The binder covers a mostly helical patch on an HPr family phosphocarrier protein from Oscillibacter, where leucines lie among polar and charged side chains beside a short loop.

The target's sequence: MNRTAVVQISEDQLDRVATGFIKAASGFSSQITITRDGHCINAKSLLGFLSLMRNHGEVELSAEGSDAGEALEALTALLENA

The starting design, a 77-residue minibinder: SELEEAIELAREMVEFVRRLARENPGGVPWPEVDPRRRREKEELARRVERAKAKGSPEIQALLQQGLTEFNAALAAQ

Structure prediction before any mutation:
């Protein structure tokens, strides 16, 4: 199963949520990627997350696996409510 | 806070990798990297290990993940 979502992010919120996001993402079995400006990173990667999530704007979350729907719902909520 | 310190160290690792990539388009084997950059890498790794040692278990795991990713990114140059 493959699911995608587009999320608007705020630069000020990302450092505060980084640990929670990585921890939540790591709890899902799905492969989860974040894409921005043609760059893809593993959403479970701390350095990847910090390298891509430095500025406000749009990113695309993609999940593939049996829990992909749940993963995207949880992760988009973390980013949007931060 | 220890979380803020850990995130700052992780961002320093990101910036190190980015700087190395800018300075060496197409990549470079680690032994050919500028010795100054190699020294800087060792110092940053030491700072991360010290922050790990005094941190909570959550911070230890976070920084260990960061170090693992850092070393992998440098090896992939």

Nothing here is measured in a lab: the structures are computed, and each effect is judged from the predicted interface. Each step makes one or more substitutions in the binder and compares the variant with the running best, which it replaces only if it ranks higher.

## Step 1: Position 14

Is Val14 to His worth pursuing for binding? No, it is predicted to bind far worse. In the binder's first helix, Val14 rests against the target's Leu47 and Ser51. With histidine, no reliable binding arrangement emerges, perhaps because a larger, polar ring fits poorly there.

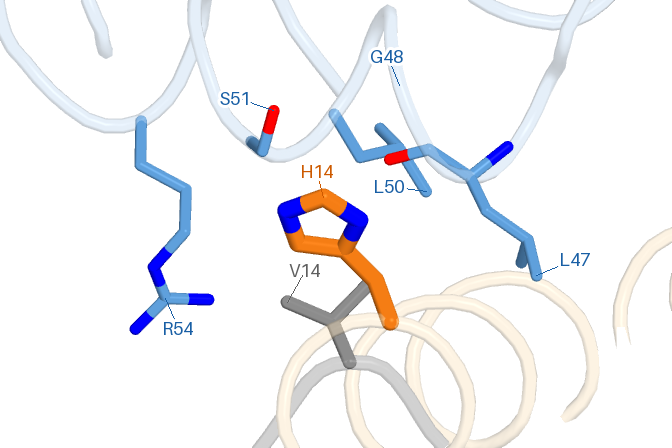
Val14 to His, with the old side chain gray, the new one orange, and target Leu47, Gly48, Leu50, Ser51 and Arg54 blue. Throughout, dashed lines are the polar contacts of just the one model drawn; the text goes by what most predictions agree on, which may be fewer bonds.

## Step 2: Position 69

Is predicted binding gained or reduced with Glu69 to Gln? Greatly reduced. From the binder's third helix, Glu69 hydrogen-bonds to the target's Ser45 and the backbone of its Leu46 and Leu47. The glutamine variant cannot be placed with confidence. Since the side chains are similar in size, the lost charge is the likely cause.

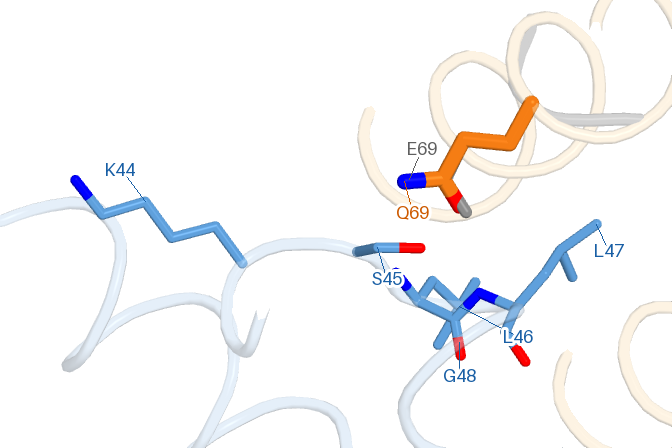
Glu69 to Gln, laid onto the earlier design's pose, beside target Lys44 through Gly48.

## Step 3: Position 4

How does predicted affinity change with Glu4 to Lys? It rises sharply, and Lys4 is carried forward. Glu4, in the first helix, has no lasting target contact, while lysine just grazes the target's Asp15. A positive charge probably suits that acidic neighbour better. The binder's Leu62 also gains packing on target Thr19, and its Gln65 on target Leu46, which its Ala10 leaves.

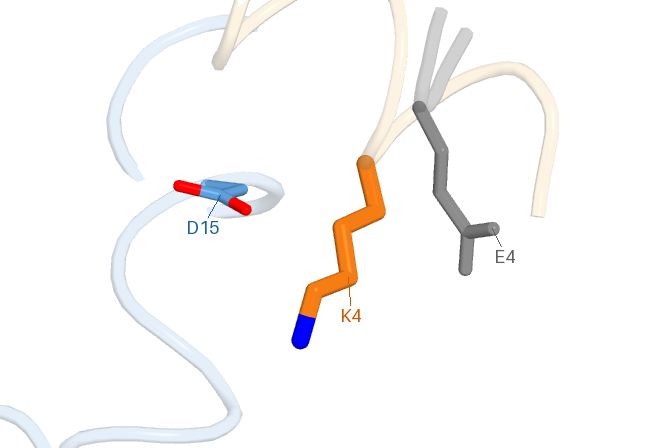
Glu4 to Lys, beside target Asp15.

## Step 4: Positions 7 and 8

Is a variant with Ile7 to Met and Glu8 to Ala worth pursuing? Yes, it is predicted to bind better, and both first-helix substitutions are kept. Ile7 lies against only the target's Asp15, whereas the longer, flexible methionine also reaches its Thr19, Leu46 and Leu50. Position 8 has no persistent target contact either way. That points to methionine, though the pairing leaves the credit uncertain.

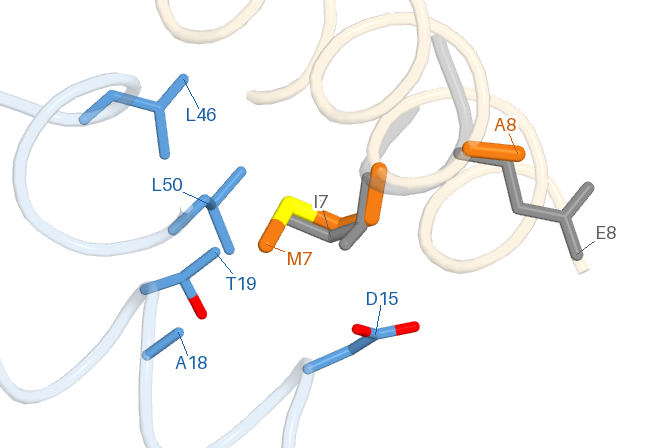
Ile7 to Met and Glu8 to Ala, with target Asp15, Ala18, Thr19, Leu46 and Leu50.

## Step 5: Position 69

On this running best, does Glu69 to Gln gain or lose predicted binding? It loses, so glutamate stays. Glutamine keeps the hydrogen bonds, but neither it nor the binder's Gln65 now packs against target Leu46. That leucine begins a helix, where exposed backbone NH groups plausibly prefer a charged carboxylate to a neutral amide.

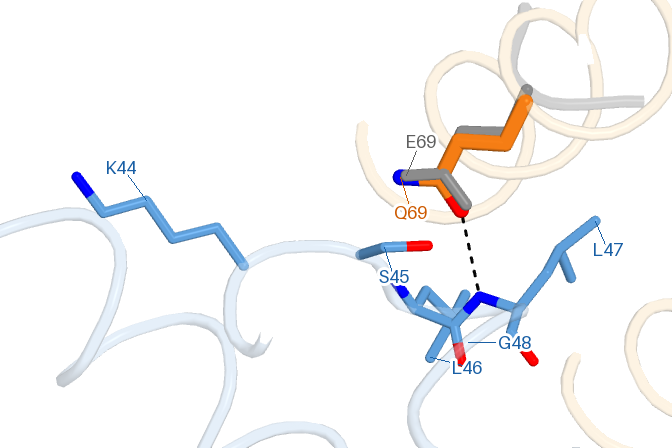
Glu69 to Gln, with target Lys44 through Gly48.

## Step 6: Position 71

What does Asn71 to His do to predicted affinity? It holds about steady, and Asn71 stays. Although the position is in the third helix, neither side chain consistently touches the target.

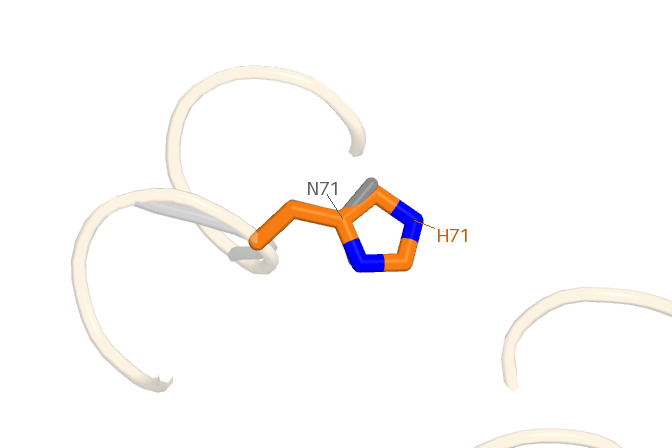
Asn71 to His, with no target residue near enough to draw.

## Step 7: Position 69

Does Glu69 to Arg merit pursuing? No, modelled binding is far worse. Where glutamate holds the target's Ser45 and adjoining backbone, arginine yields no dependable complex. A long, positive hydrogen-bond donor is presumably mismatched with backbone groups that are donors themselves.

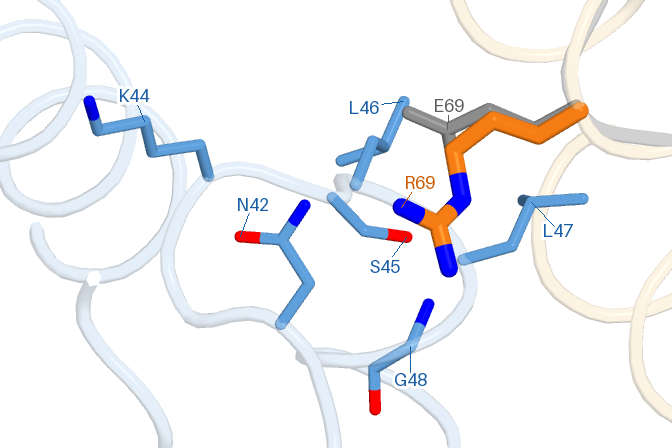
Glu69 to Arg, laid onto the earlier design's pose, with target Asn42 and Lys44 through Gly48.

## Step 8: Position 62

Is predicted binding strengthened or weakened by Leu62 to Lys? Weakened, so this third-helix leucine remains. Leucine sits against the target's Thr19 and Leu46. Lysine keeps the Leu46 contact, trades Thr19 for target Ile22, and hydrogen-bonds to the target's Ser26 and Lys44 backbone. Contacts along the binder's first helix shift too, with Leu3 and Met7 leaving target Asp15. The new bonds apparently do not repay the rearranged packing.

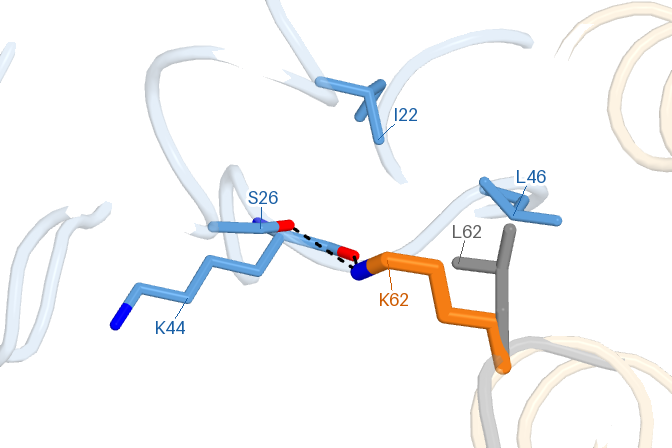
Leu62 to Lys, with the old binder laid onto the new pose, near target Ile22, Ser26, Lys44 and Leu46.

## Step 9: Position 66

How does predicted affinity respond to Gly66 to Tyr? It falls steeply. Glycine, in the third helix, only brushes the target's Leu46 and Leu47, and the tyrosine variant finds no convincing fit. Light contact need not mean spare room: the ring probably crowds those leucines.

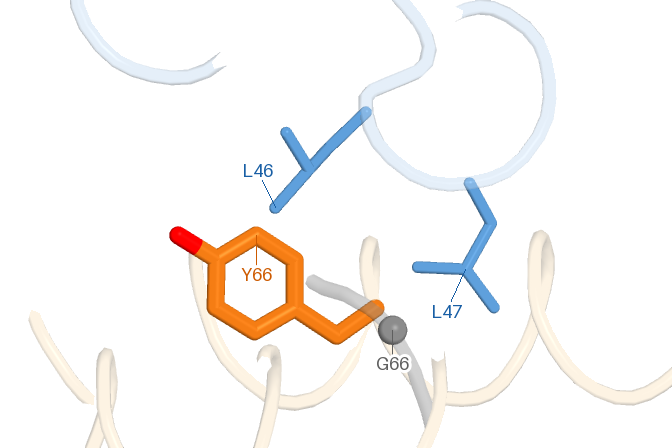
Gly66 to Tyr, with target Leu46 and Leu47.

## Step 10: Position 3

Is Leu3 to Asp worth taking further? No, it is expected to bind far worse. Leucine, early in the first helix, leans on the target's Asp15, which aspartate scarcely reaches and probably repels. The binder's Arg11, Arg18 and Gln65 also lose packing on the target's Leu50, Ser51 and Leu46, respectively.

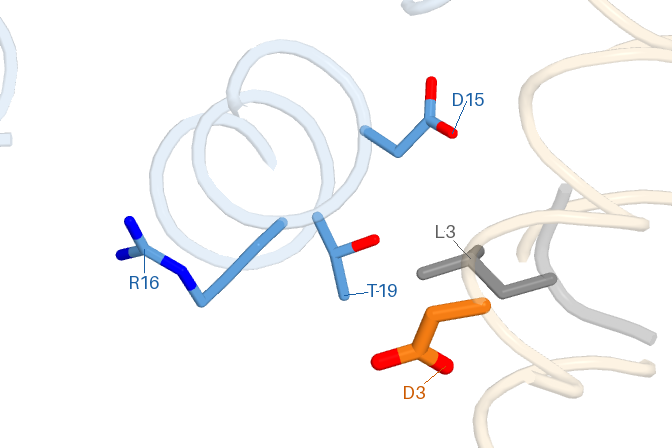
Leu3 to Asp, with target Asp15, Arg16 and Thr19.

## Step 11: Position 17

Is computed binding gained or reduced with Val17 to Leu? Gained, and Leu17 joins the running best. Valine makes no regular target contact from this first-helix position, while leucine lightly touches the target's Leu47. The extra reach may help cover that hydrophobic side chain, though so faint a contact hardly explains the gain.

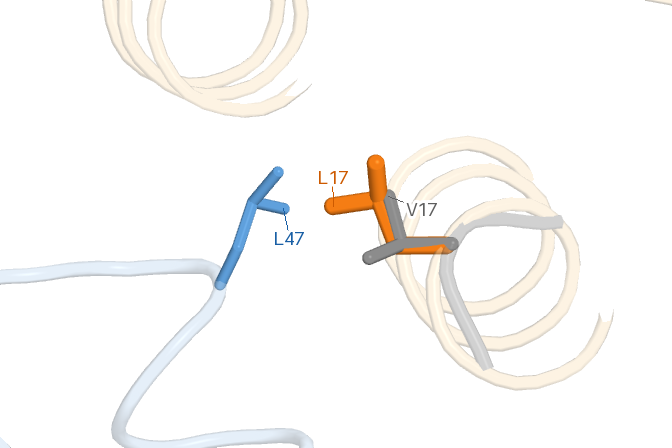
Val17 to Leu, beside target Leu47.

## Step 12: Position 69

What happens to predicted affinity with Glu69 to Thr? It drops a long way. Threonine still meets the target's Leu47 but loses glutamate's hydrogen bonds, probably being too short as well as uncharged. The binder's Gln65 exchanges its packing on target Leu46 for a backbone hydrogen bond, evidently without making up the loss.

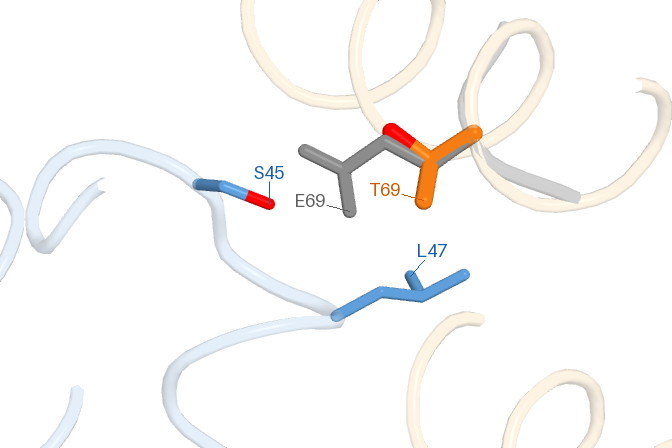
Glu69 to Thr, with the old binder laid onto the new pose, near target Ser45 and Leu47.

## Step 13: Positions 7 and 40

Is Met7 to Ile with Glu40 to Leu worth pursuing? No, predicted binding is worse, and neither is kept. Isoleucine retains the target's Asp15 but gives up its Thr19, Leu46 and Leu50. Position 40, in the binder's second helix, has no settled target contact before or after. Lost packing is the likelier cause, although the substitutions are not separated.

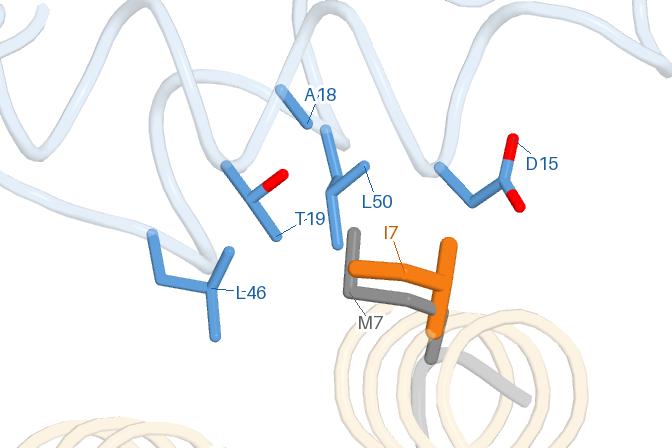
Met7 to Ile, with target Asp15, Ala18, Thr19, Leu46 and Leu50.

## Step 14: Positions 58 and 69

Do Glu58 to Arg and Glu69 to Gln together raise or reduce predicted binding? They reduce it greatly. In the third helix, Arg58 adds a hydrogen bond to target Thr19, where Glu58 has no stable contact. Gln69 again keeps its hydrogen bonds while it and the binder's Gln65 lose packing on target Leu46. The fall exceeds that in step 5, but the running best has changed, so arginine's share is unclear.

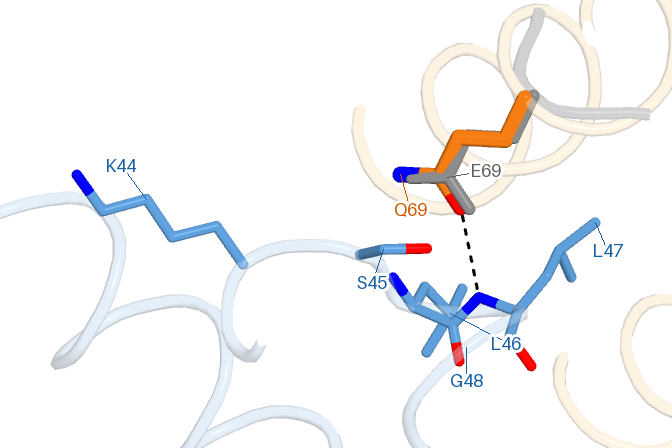
Glu69 to Gln, beside target Lys44 through Gly48.

## Step 15: Position 58

Where does predicted affinity go with Glu58 to Pro? It stays about level, so Glu58 remains. Neither residue keeps contact with the target. Proline often disrupts helices, but may be tolerated this early in the third.

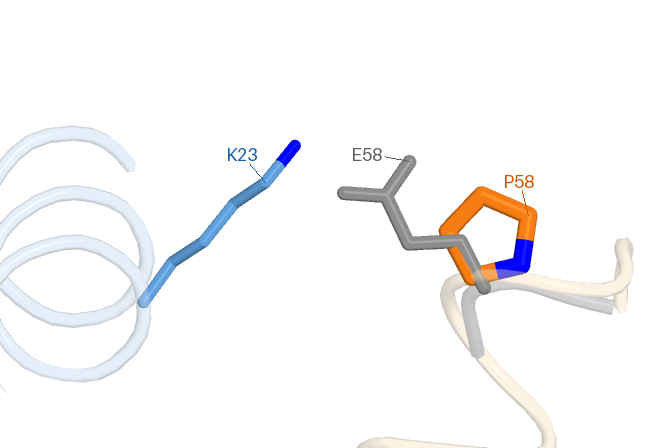
Glu58 to Pro, with target Lys23.

## Step 16: Positions 4 and 7

Is Lys4 to Arg with Met7 to Ile worth taking up? No, the pair is predicted to bind far worse. Arginine loses lysine's glancing contact with target Asp15, and the binder's Leu3 leaves that residue too. Isoleucine again forfeits the target's Thr19, Leu46 and Leu50. The larger fall than in step 13 hints that arginine cannot simply replace lysine, but neither substitution is tested alone.

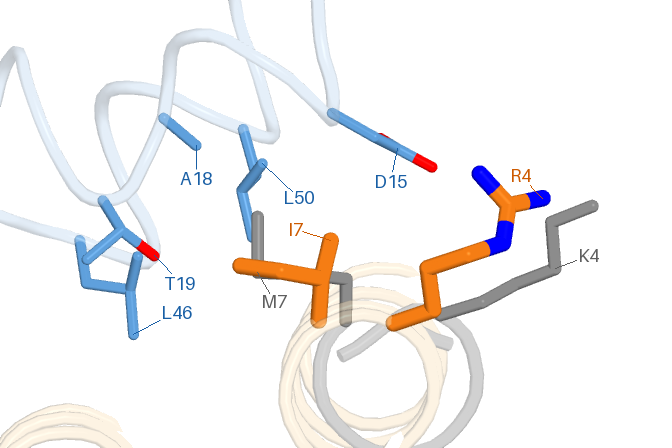
Met7 to Ile and Lys4 to Arg, with target Asp15, Ala18, Thr19, Leu46 and Leu50.

## What the target wants

The best design overall carries Glu4 to Lys, Ile7 to Met, Glu8 to Ala and Val17 to Leu. Its interface is confidently modelled, and it is predicted to bind far better than the start.

Its sequence: SELKEAMALAREMVEFLRRLARENPGGVPWPEVDPRRRREKEELARRVERAKAKGSPEIQALLQQGLTEFNAALAAQ

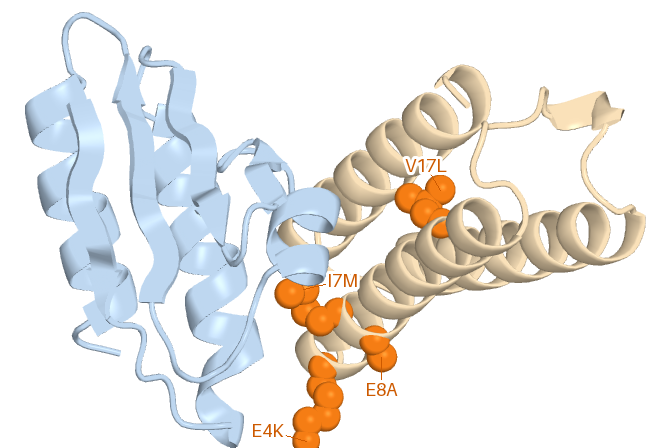
The whole final complex, with the target pale blue, the binder pale orange, and side chains that differ from the start as orange spheres.

The predictions favor a glutamate at binder position 69, meeting the target's Ser45 and the backbone of its Leu46 and Leu47. Glutamine, threonine and arginine all fare worse, suggesting that both reach and negative charge matter.

They also favor hydrophobic cover for the target's Leu46, Leu47 and Leu50, supplied by the binder's Met7, Met13, Val14 and Leu62, with Leu17 at the edge. The binder's Gln65 adds packing and a hydrogen bond to the target's Lys44 backbone. Around target Asp15, the preferred binder residues are nonpolar or positive: Leu3, Lys4 and the salt-bridging Arg11.

On the binder, the predictions argue against acids at positions 3 and 4, bulky rings at 14 and 66, lysine at 62, and probably a shorter, branched side chain at 7.